Interviewer: The target is a dinitrogenase iron-molybdenum cofactor biosynthesis protein, or possibly one domain of it: MKIGIPTMGDSGLDEQVSHHFGRAPTFTIVNADTDELRIVPNTSEHQGGSGKPPELMAENDVDIMLCSNLGPRAIKMFEDIGIEVYTGADGTVEETLESWRSGELSEATDRDACRQHRHG

The starting nanobody, numbered sequentially along its chain, is: EVQLVESGGGVVQPGGSLRLSCVASRITGGMGSMAWYRQTPGNQRDWLATILVRGPTDYADSVKGRFTVSRDNAKNTVYLQMNSLRPEDTALYYCRDERYNYWGQGTLVTVSS

Structure prediction before any mutation:
């Protein structure tokens, strides 16, 4: 499993989660099977940038994103390419991973963005 | 509302196996990512395993290679196959649906020597 986190720089597990998904300077990608980290620059902020952050995460084989918050359009873009999104990430990368595993983060869906869910 | 019901707990000797089930009822749109936890007296809830909607899994180091999480989306069920059980695996086992943030009531596993 590969986990993508918007981050403020290249400090790995000690790096701060970015609260601005689209403007994060980097993404930290954690391979949960090997514990390896990869730091990916967010080139979508540059005029010469080639892709949107969801496409960048898919190119790096990301399975889930752990984000502080995310708008409904971004949630839908990730889900359309098969990347699940969790919200409520805060603090460091390490703290965010612990929060996700401990059950403190919730998976978002594009239906949350539509305001209305049909229940049984 | 969604309800999660764990089952399959019981008493087993060290080295034995159990298969836990977690069935979701009244779920619309299918289960989200699902996770298993366990809790011993003293209120520690330890994460064990996660399975994503699309199939990728993650395991705590303490159970990797011994426990296997799987899902059957048609039955709204997630499973935990527990092999090579040890006395320290004795706990109350919970499932959680991470999309809707629901928890089950738990099923007790006792590994007695």
């Amino acid at each position: 499993m590969k986990i993508g986190i918007p981050t403020m720089g290249d400090s790995g597990l000690d790096e701060q989660v970015s609260h601005h998904f689209g403007r994060a300077p980097t993404f930290t990608i954690v391979n949960a099977d090997t514990d390896e980290l990869r730091i990916v620059p967010n080139t979508s902020e540059h005029q010469g940038g080639s892709g949107k952050p969801p496409e960048l995460m898919a190119e790096n084989d990301v399975d889930i994103m752990l984000c502080s918050n995310l708008g409904p359009r971004a949630i839908k873009m990730f889900e359309d390419i098969g990347i699940e999104v969790y919200t409520g990430a805060d603090g460091t990368v390490e703290e965010t991973l612990e929060s996700w595993r401990s059950g403190e983060l919730s998976e978002a869906t594009d239906r949350d963005a539509c305001r209305q869910h049909r229940h049984g | 509302e969604v309800q999660l019901v764990e089952s399959g707990g019981g008493v087993v000797q060290p080295g034995g196996s159990l298969r836990l089930s977690c069935v979701a009822s009244r779920i619309t749109g299918g289960m989200g990512s699902m996770a298993w936890y366990r809790q011993t007296p003293g209120n520690q809830r330890d994460w064990l395993a996660t399975i994503l909607v699309r199939g990728p899994t993650d395991y705590a180091d303490s159970v990797k290679g011994r426990f296997t999480v799987s899902r059957d989306n048609a039955k709204n069920t997630v499973y935990l196959q527990m092999n090579s059980l040890r006395p320290e695996d004795t706990a109350l086992y919970y499932c959680r649906d991470e999309r809707y943030n629901y928890w089950g009531q738990g099923t007790l596993v006792t590994v007695s020597s």

Designer: All the structures and binding effects we discuss are predicted by computation, not measured.

Interviewer: What happens with T28→Y and S33→K, both in the binder's CDR1?

Designer: The modelled interaction gets weaker. The pair adds an aromatic ring and a positive charge, but neither the starting design nor the variant has a reliable pose, so contacts cannot tell us why.

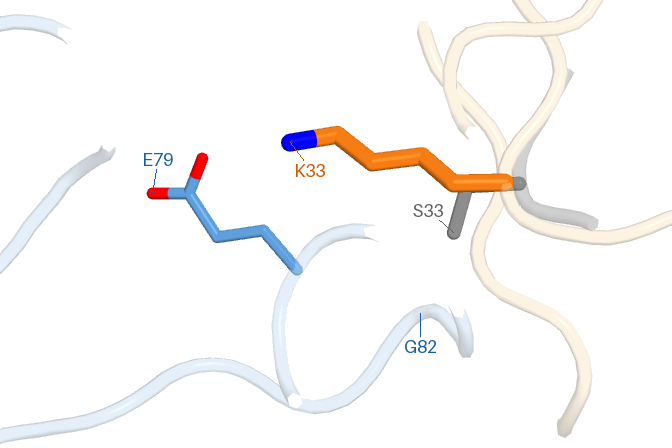
S33→K near target E79 and G82, with the old binder laid onto the new pose, the old side chain in gray, the new in orange and target residues in blue. Each close-up shows one of several predicted models, with close polar atoms joined by dashes; the discussion ignores those that don't recur across predictions.

Interviewer: And D58→E in CDR2?

Designer: The predicted interaction is about the same. The side chain keeps its charge and grows by one carbon, and the binder's placement stays uncertain. The starting design remains the parent sequence.

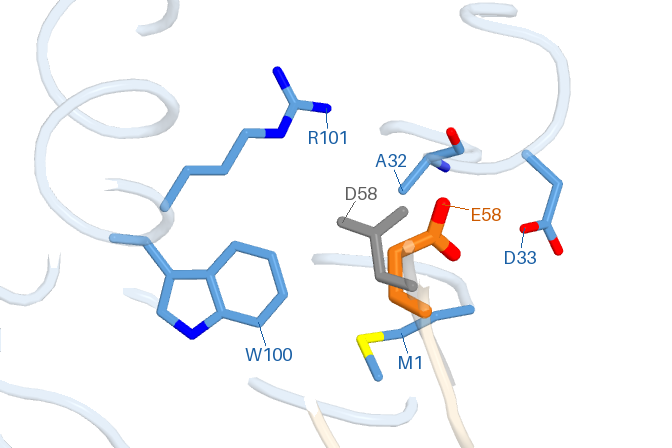
D58→E with target M1, A32, D33, W100 and R101.

Interviewer: How about L52→P in CDR2 with R96→Y in CDR3?

Designer: That weakens the modelled interaction. Proline restricts the backbone and tyrosine removes a positive charge, but without a dependable pose I cannot tie the loss to either.

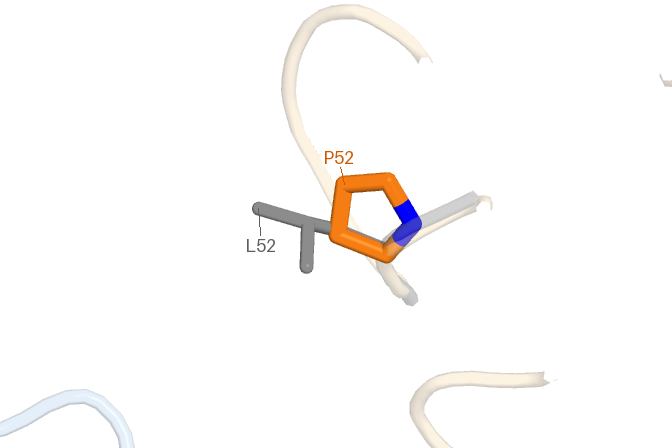
L52→P, with the old binder laid onto the new pose and no target residue close enough to draw.

Interviewer: What do T57→Y in CDR2 and R99→Y in CDR3 do?

Designer: The interaction is predicted to weaken. Tyrosines often supply broad contact surfaces in antibodies, yet these two bring no settled position on the target.

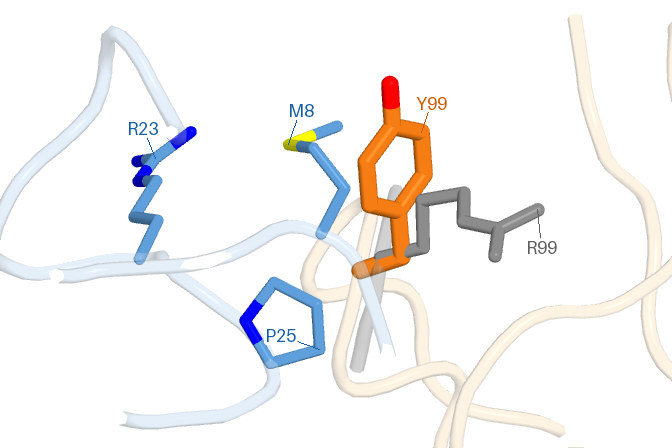
R99→Y with target M8, R23 and P25, the old binder laid onto the new pose.

Interviewer: What about R26→N in CDR1?

Designer: It leaves the modelled interaction essentially unchanged. A long, charged side chain becomes short and neutral, the pose is still unresolved, and the substitution is not kept.

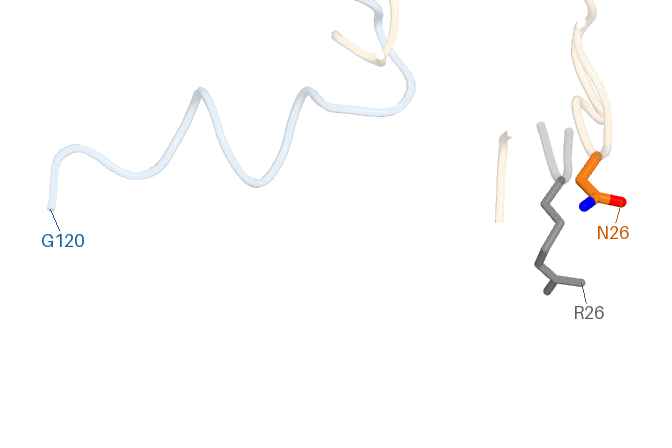
R26→N with target G120.

Interviewer: Suppose R99→Y is paired with L52→Y.

Designer: The computed interaction gets weaker, with no trustworthy contacts to explain it. Both variants containing R99→Y lose ground, though neither tests it alone.

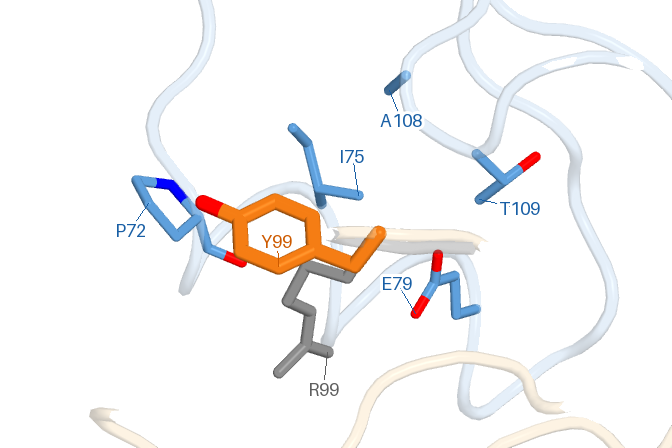
R99→Y with target P72, I75, E79, A108 and T109, the old binder laid onto the new pose.

Interviewer: And G29→Y in CDR1?

Designer: This gives a weaker modelled interaction. Glycine allows backbone shapes that tyrosine disfavors, so the loop may lose useful flexibility, but that is a guess while the pose is uncertain.

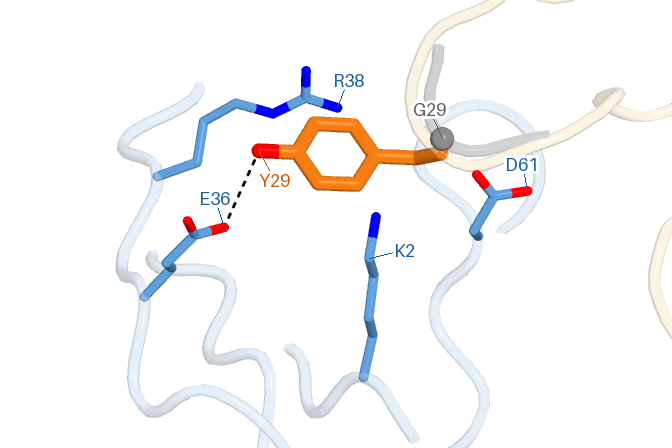
G29→Y with target K2, E36, R38 and D61, the old binder laid onto the new pose.

Interviewer: What comes of L52→K together with R96→K?

Designer: The predicted interaction weakens. Position 52 trades a hydrophobic side chain for a charged one, while 96 stays positive. No convincing placement emerges to show which matters.

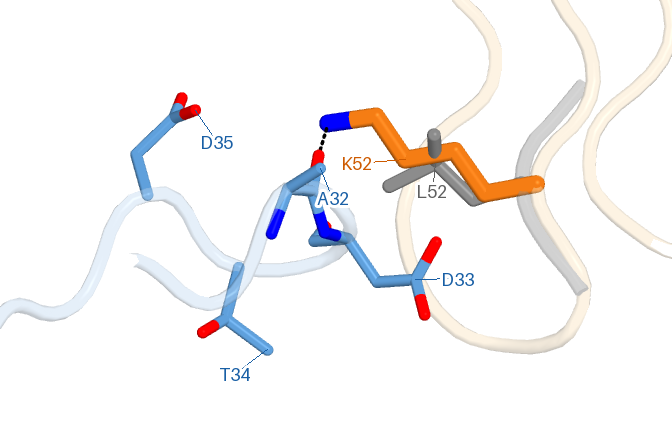
L52→K with target A32, D33, T34 and D35, the old binder laid onto the new pose.

Interviewer: How do V53→T and T57→G fare in CDR2?

Designer: In the model, the interaction gets weaker. One adds a hydroxyl at nearly constant size and the other removes a side chain, but there are no reliable contacts to interpret.

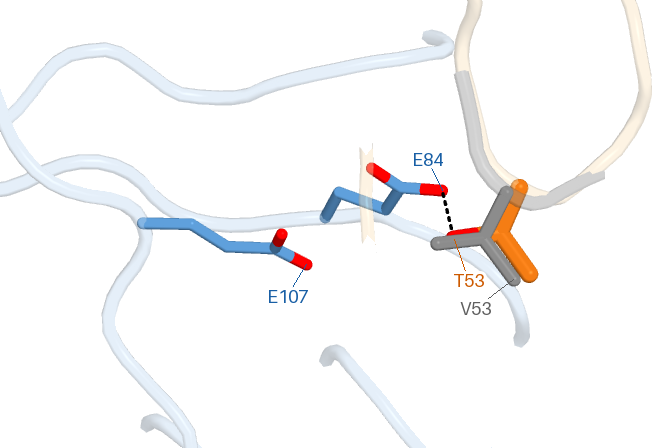
V53→T with target E84 and E107.

Interviewer: And G29→T in CDR1 with Y100→W in CDR3?

Designer: The modelled interaction comes out weaker. Both side chains grow, and the pose remains undefined. Losing glycine 29 may again contribute, though the tryptophan could equally be responsible. The parent sequence is still the starting design.

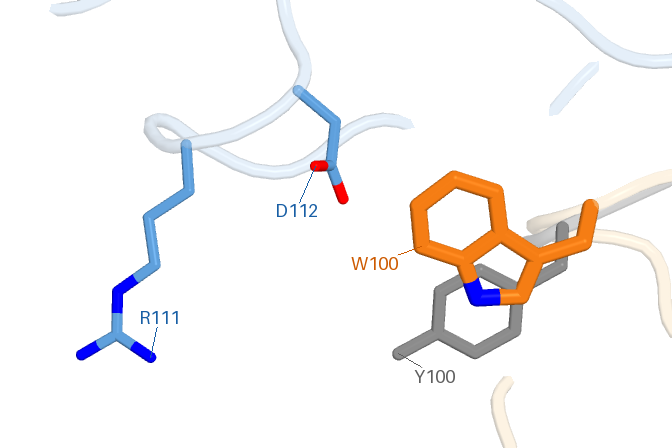
Y100→W with target R111 and D112.

Interviewer: What about S33→N in CDR1 with V53→R in CDR2?

Designer: The modelled interaction gets stronger, and a credible pose appears where there was none. Binder R53 forms salt bridges with target E84, on a strand, and E107, in a loop. Binder N33 hydrogen-bonds to target E84 and Y86, rests against E107 and makes a backbone hydrogen bond with it.

A long, positive arginine can span two carboxylates as valine or threonine cannot, and asparagine's amide suits the polar groups beside them. That plausibly anchors the binder, though I cannot divide the credit. This variant becomes the parent sequence.

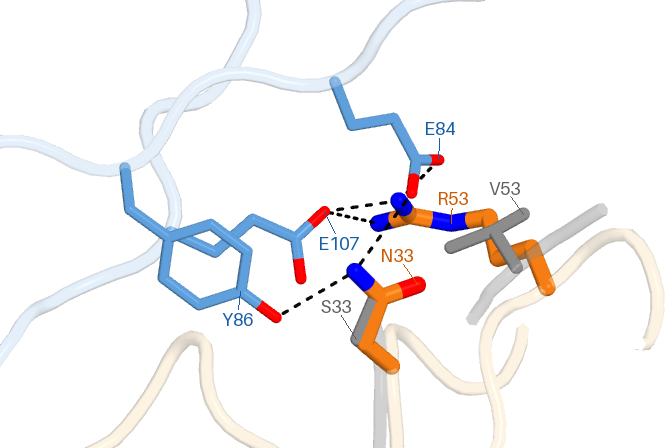
S33→N and V53→R with target E84, Y86 and E107.

Interviewer: From that parent sequence, what do L52→I and R96→N do?

Designer: The predicted interaction becomes far weaker, and the pose is no longer reliable. In the parent sequence, binder L52 nestles against target M1 and I64, while binder R96 lies against target G103 and hydrogen-bonds to its backbone. Isoleucine branches closer to the backbone and may fit that hydrophobic spot poorly, and asparagine may be too short to reach G103. Either could be responsible, and neither is kept.

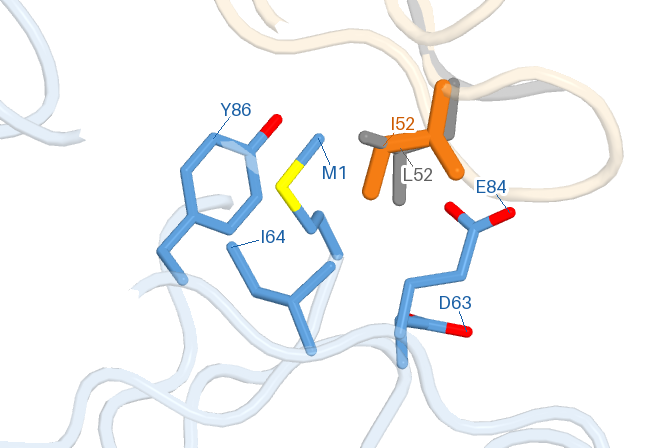
L52→I with target M1, D63, I64, E84 and Y86, the variant laid onto the earlier design's pose.

Interviewer: And P56→V in CDR2?

Designer: It strengthens the modelled interaction. Proline sits against target M1 and D63, and so does valine, so the contacts do not explain the gain. Valine may fit more snugly or let the loop relax. V56 joins the parent sequence.

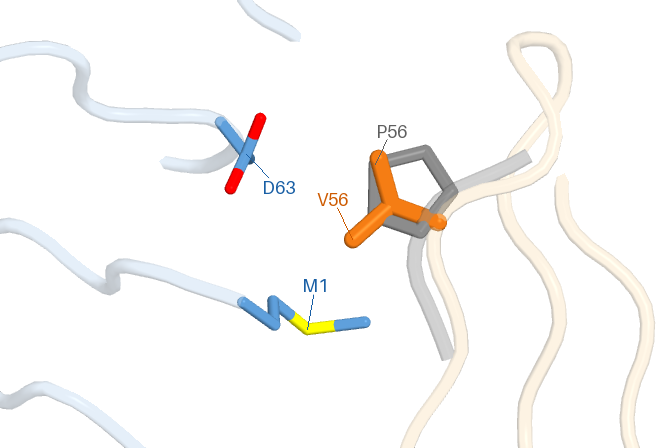
P56→V with target M1 and D63.

Interviewer: What happens with R54→K in CDR2 and E98→R in CDR3?

Designer: The computed interaction gets stronger, and the pose shifts. Binder R54 touched target G82 and hydrogen-bonded to its backbone. K54 keeps that bond and now lies against target D63, forming a salt bridge. Binder E98 touched and hydrogen-bonded to target Y86, and shared a backbone hydrogen bond with E107. R98 gives up both bonds, but lies along Y86 and the target's helical W100, bonding to the W100 backbone.

Elsewhere, binder T50 gains contact with target W100, binder N33 loses its contacts with target E107, and binder D97 no longer sits near that same glutamate. The added salt bridge, broader aromatic contact and reduced repulsion could all help. Both substitutions are carried forward.

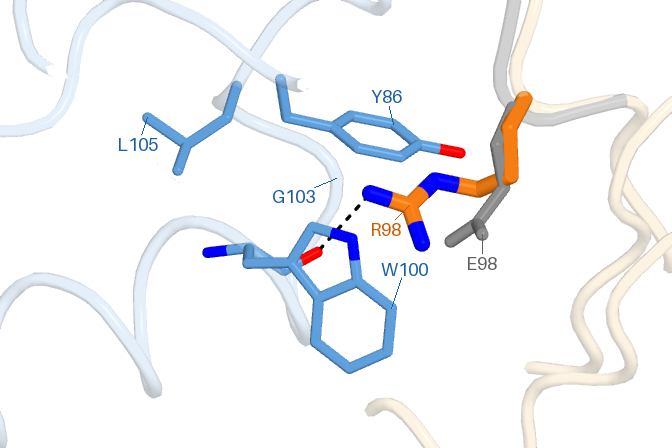
E98→R with target Y86, W100, G103 and L105.

Interviewer: How about D58→I in CDR2 with N101→S in CDR3?

Designer: The modelled interaction gets much weaker, and the binder loses its defined placement. Binder D58 touched target M1 and formed a salt bridge with target R101, which isoleucine cannot do. Binder N101 had no consistent target contact, so I suspect the lost charge. That fits the neutral result of D58→E, although that variant had no reliable pose and D58→I is not tested alone. The parent sequence stays.

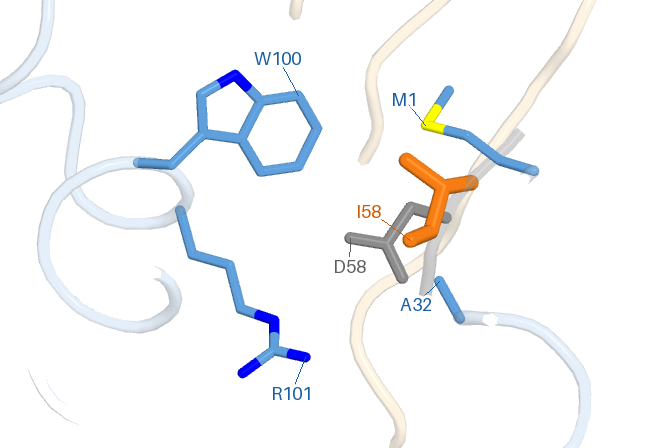
D58→I with target M1, A32, W100 and R101.

Interviewer: And N33→D in CDR1 with R98→Y in CDR3?

Designer: The predicted interaction grows stronger. Binder Y98 keeps arginine's contacts with target Y86 and W100, adds G103, and hydrogen-bonds to the backbone of R101 instead of W100. Binder Y37 and R96 gain hydrogen bonds to the backbones of target R101 and S102, respectively.

Binder D33 keeps the bond to target Y86 but loses the one to E84, and puts a negative charge near E84 and E107. I infer that the tyrosine's fit among the aromatic rings outweighs this repulsion, but neither substitution is isolated. Both are kept.

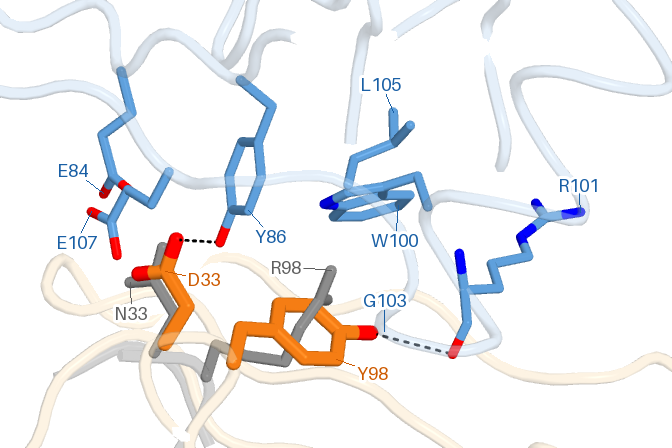
R98→Y and N33→D with target E84, Y86, W100, R101, G103, L105 and E107.

Interviewer: Which design is best overall?

Designer: That last variant, which differs from the start by S33→D, V53→R, R54→K, P56→V and E98→Y. Its modelled interaction is far stronger, and its interface is predicted with confidence. The sequence is: EVQLVESGGGVVQPGGSLRLSCVASRITGGMGDMAWYRQTPGNQRDWLATILRKGVTDYADSVKGRFTVSRDNAKNTVYLQMNSLRPEDTALYYCRDYRYNYWGQGTLVTVSS

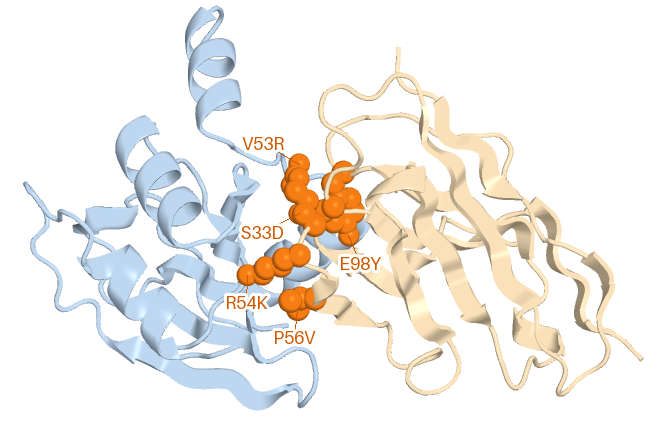
The whole final complex, with the target in pale blue, the binder in pale orange and side chains that differ from the start as orange spheres.

Interviewer: So what does this target want from a binder?

Designer: The predictions favor complementary charges along CDR2: arginine at 53 for target E84 and E107, lysine at 54 for target D63, and aspartate at 58 for target R101. Among these charges, they favor leucine at 52 against target M1 and I64, and valine at 56 against M1 and D63.

In CDR3, they favor tyrosine at 98 against target Y86 and W100, and arginine at 96 to reach the backbone of S102 and G103. Binder Y37, W47 and T50 add contacts with the helix spanning target W100 to S102. Position 33 appears to suit a small polar side chain that bonds to target Y86, though aspartate is not shown to beat asparagine.

The predictions argue against replacing binder L52, R96, D58's negative charge or G29, with the caveat that only G29 is implicated by a substitution made alone. They also give no support for adding aromatic residues indiscriminately: the tyrosine that is kept lies against the target's own rings.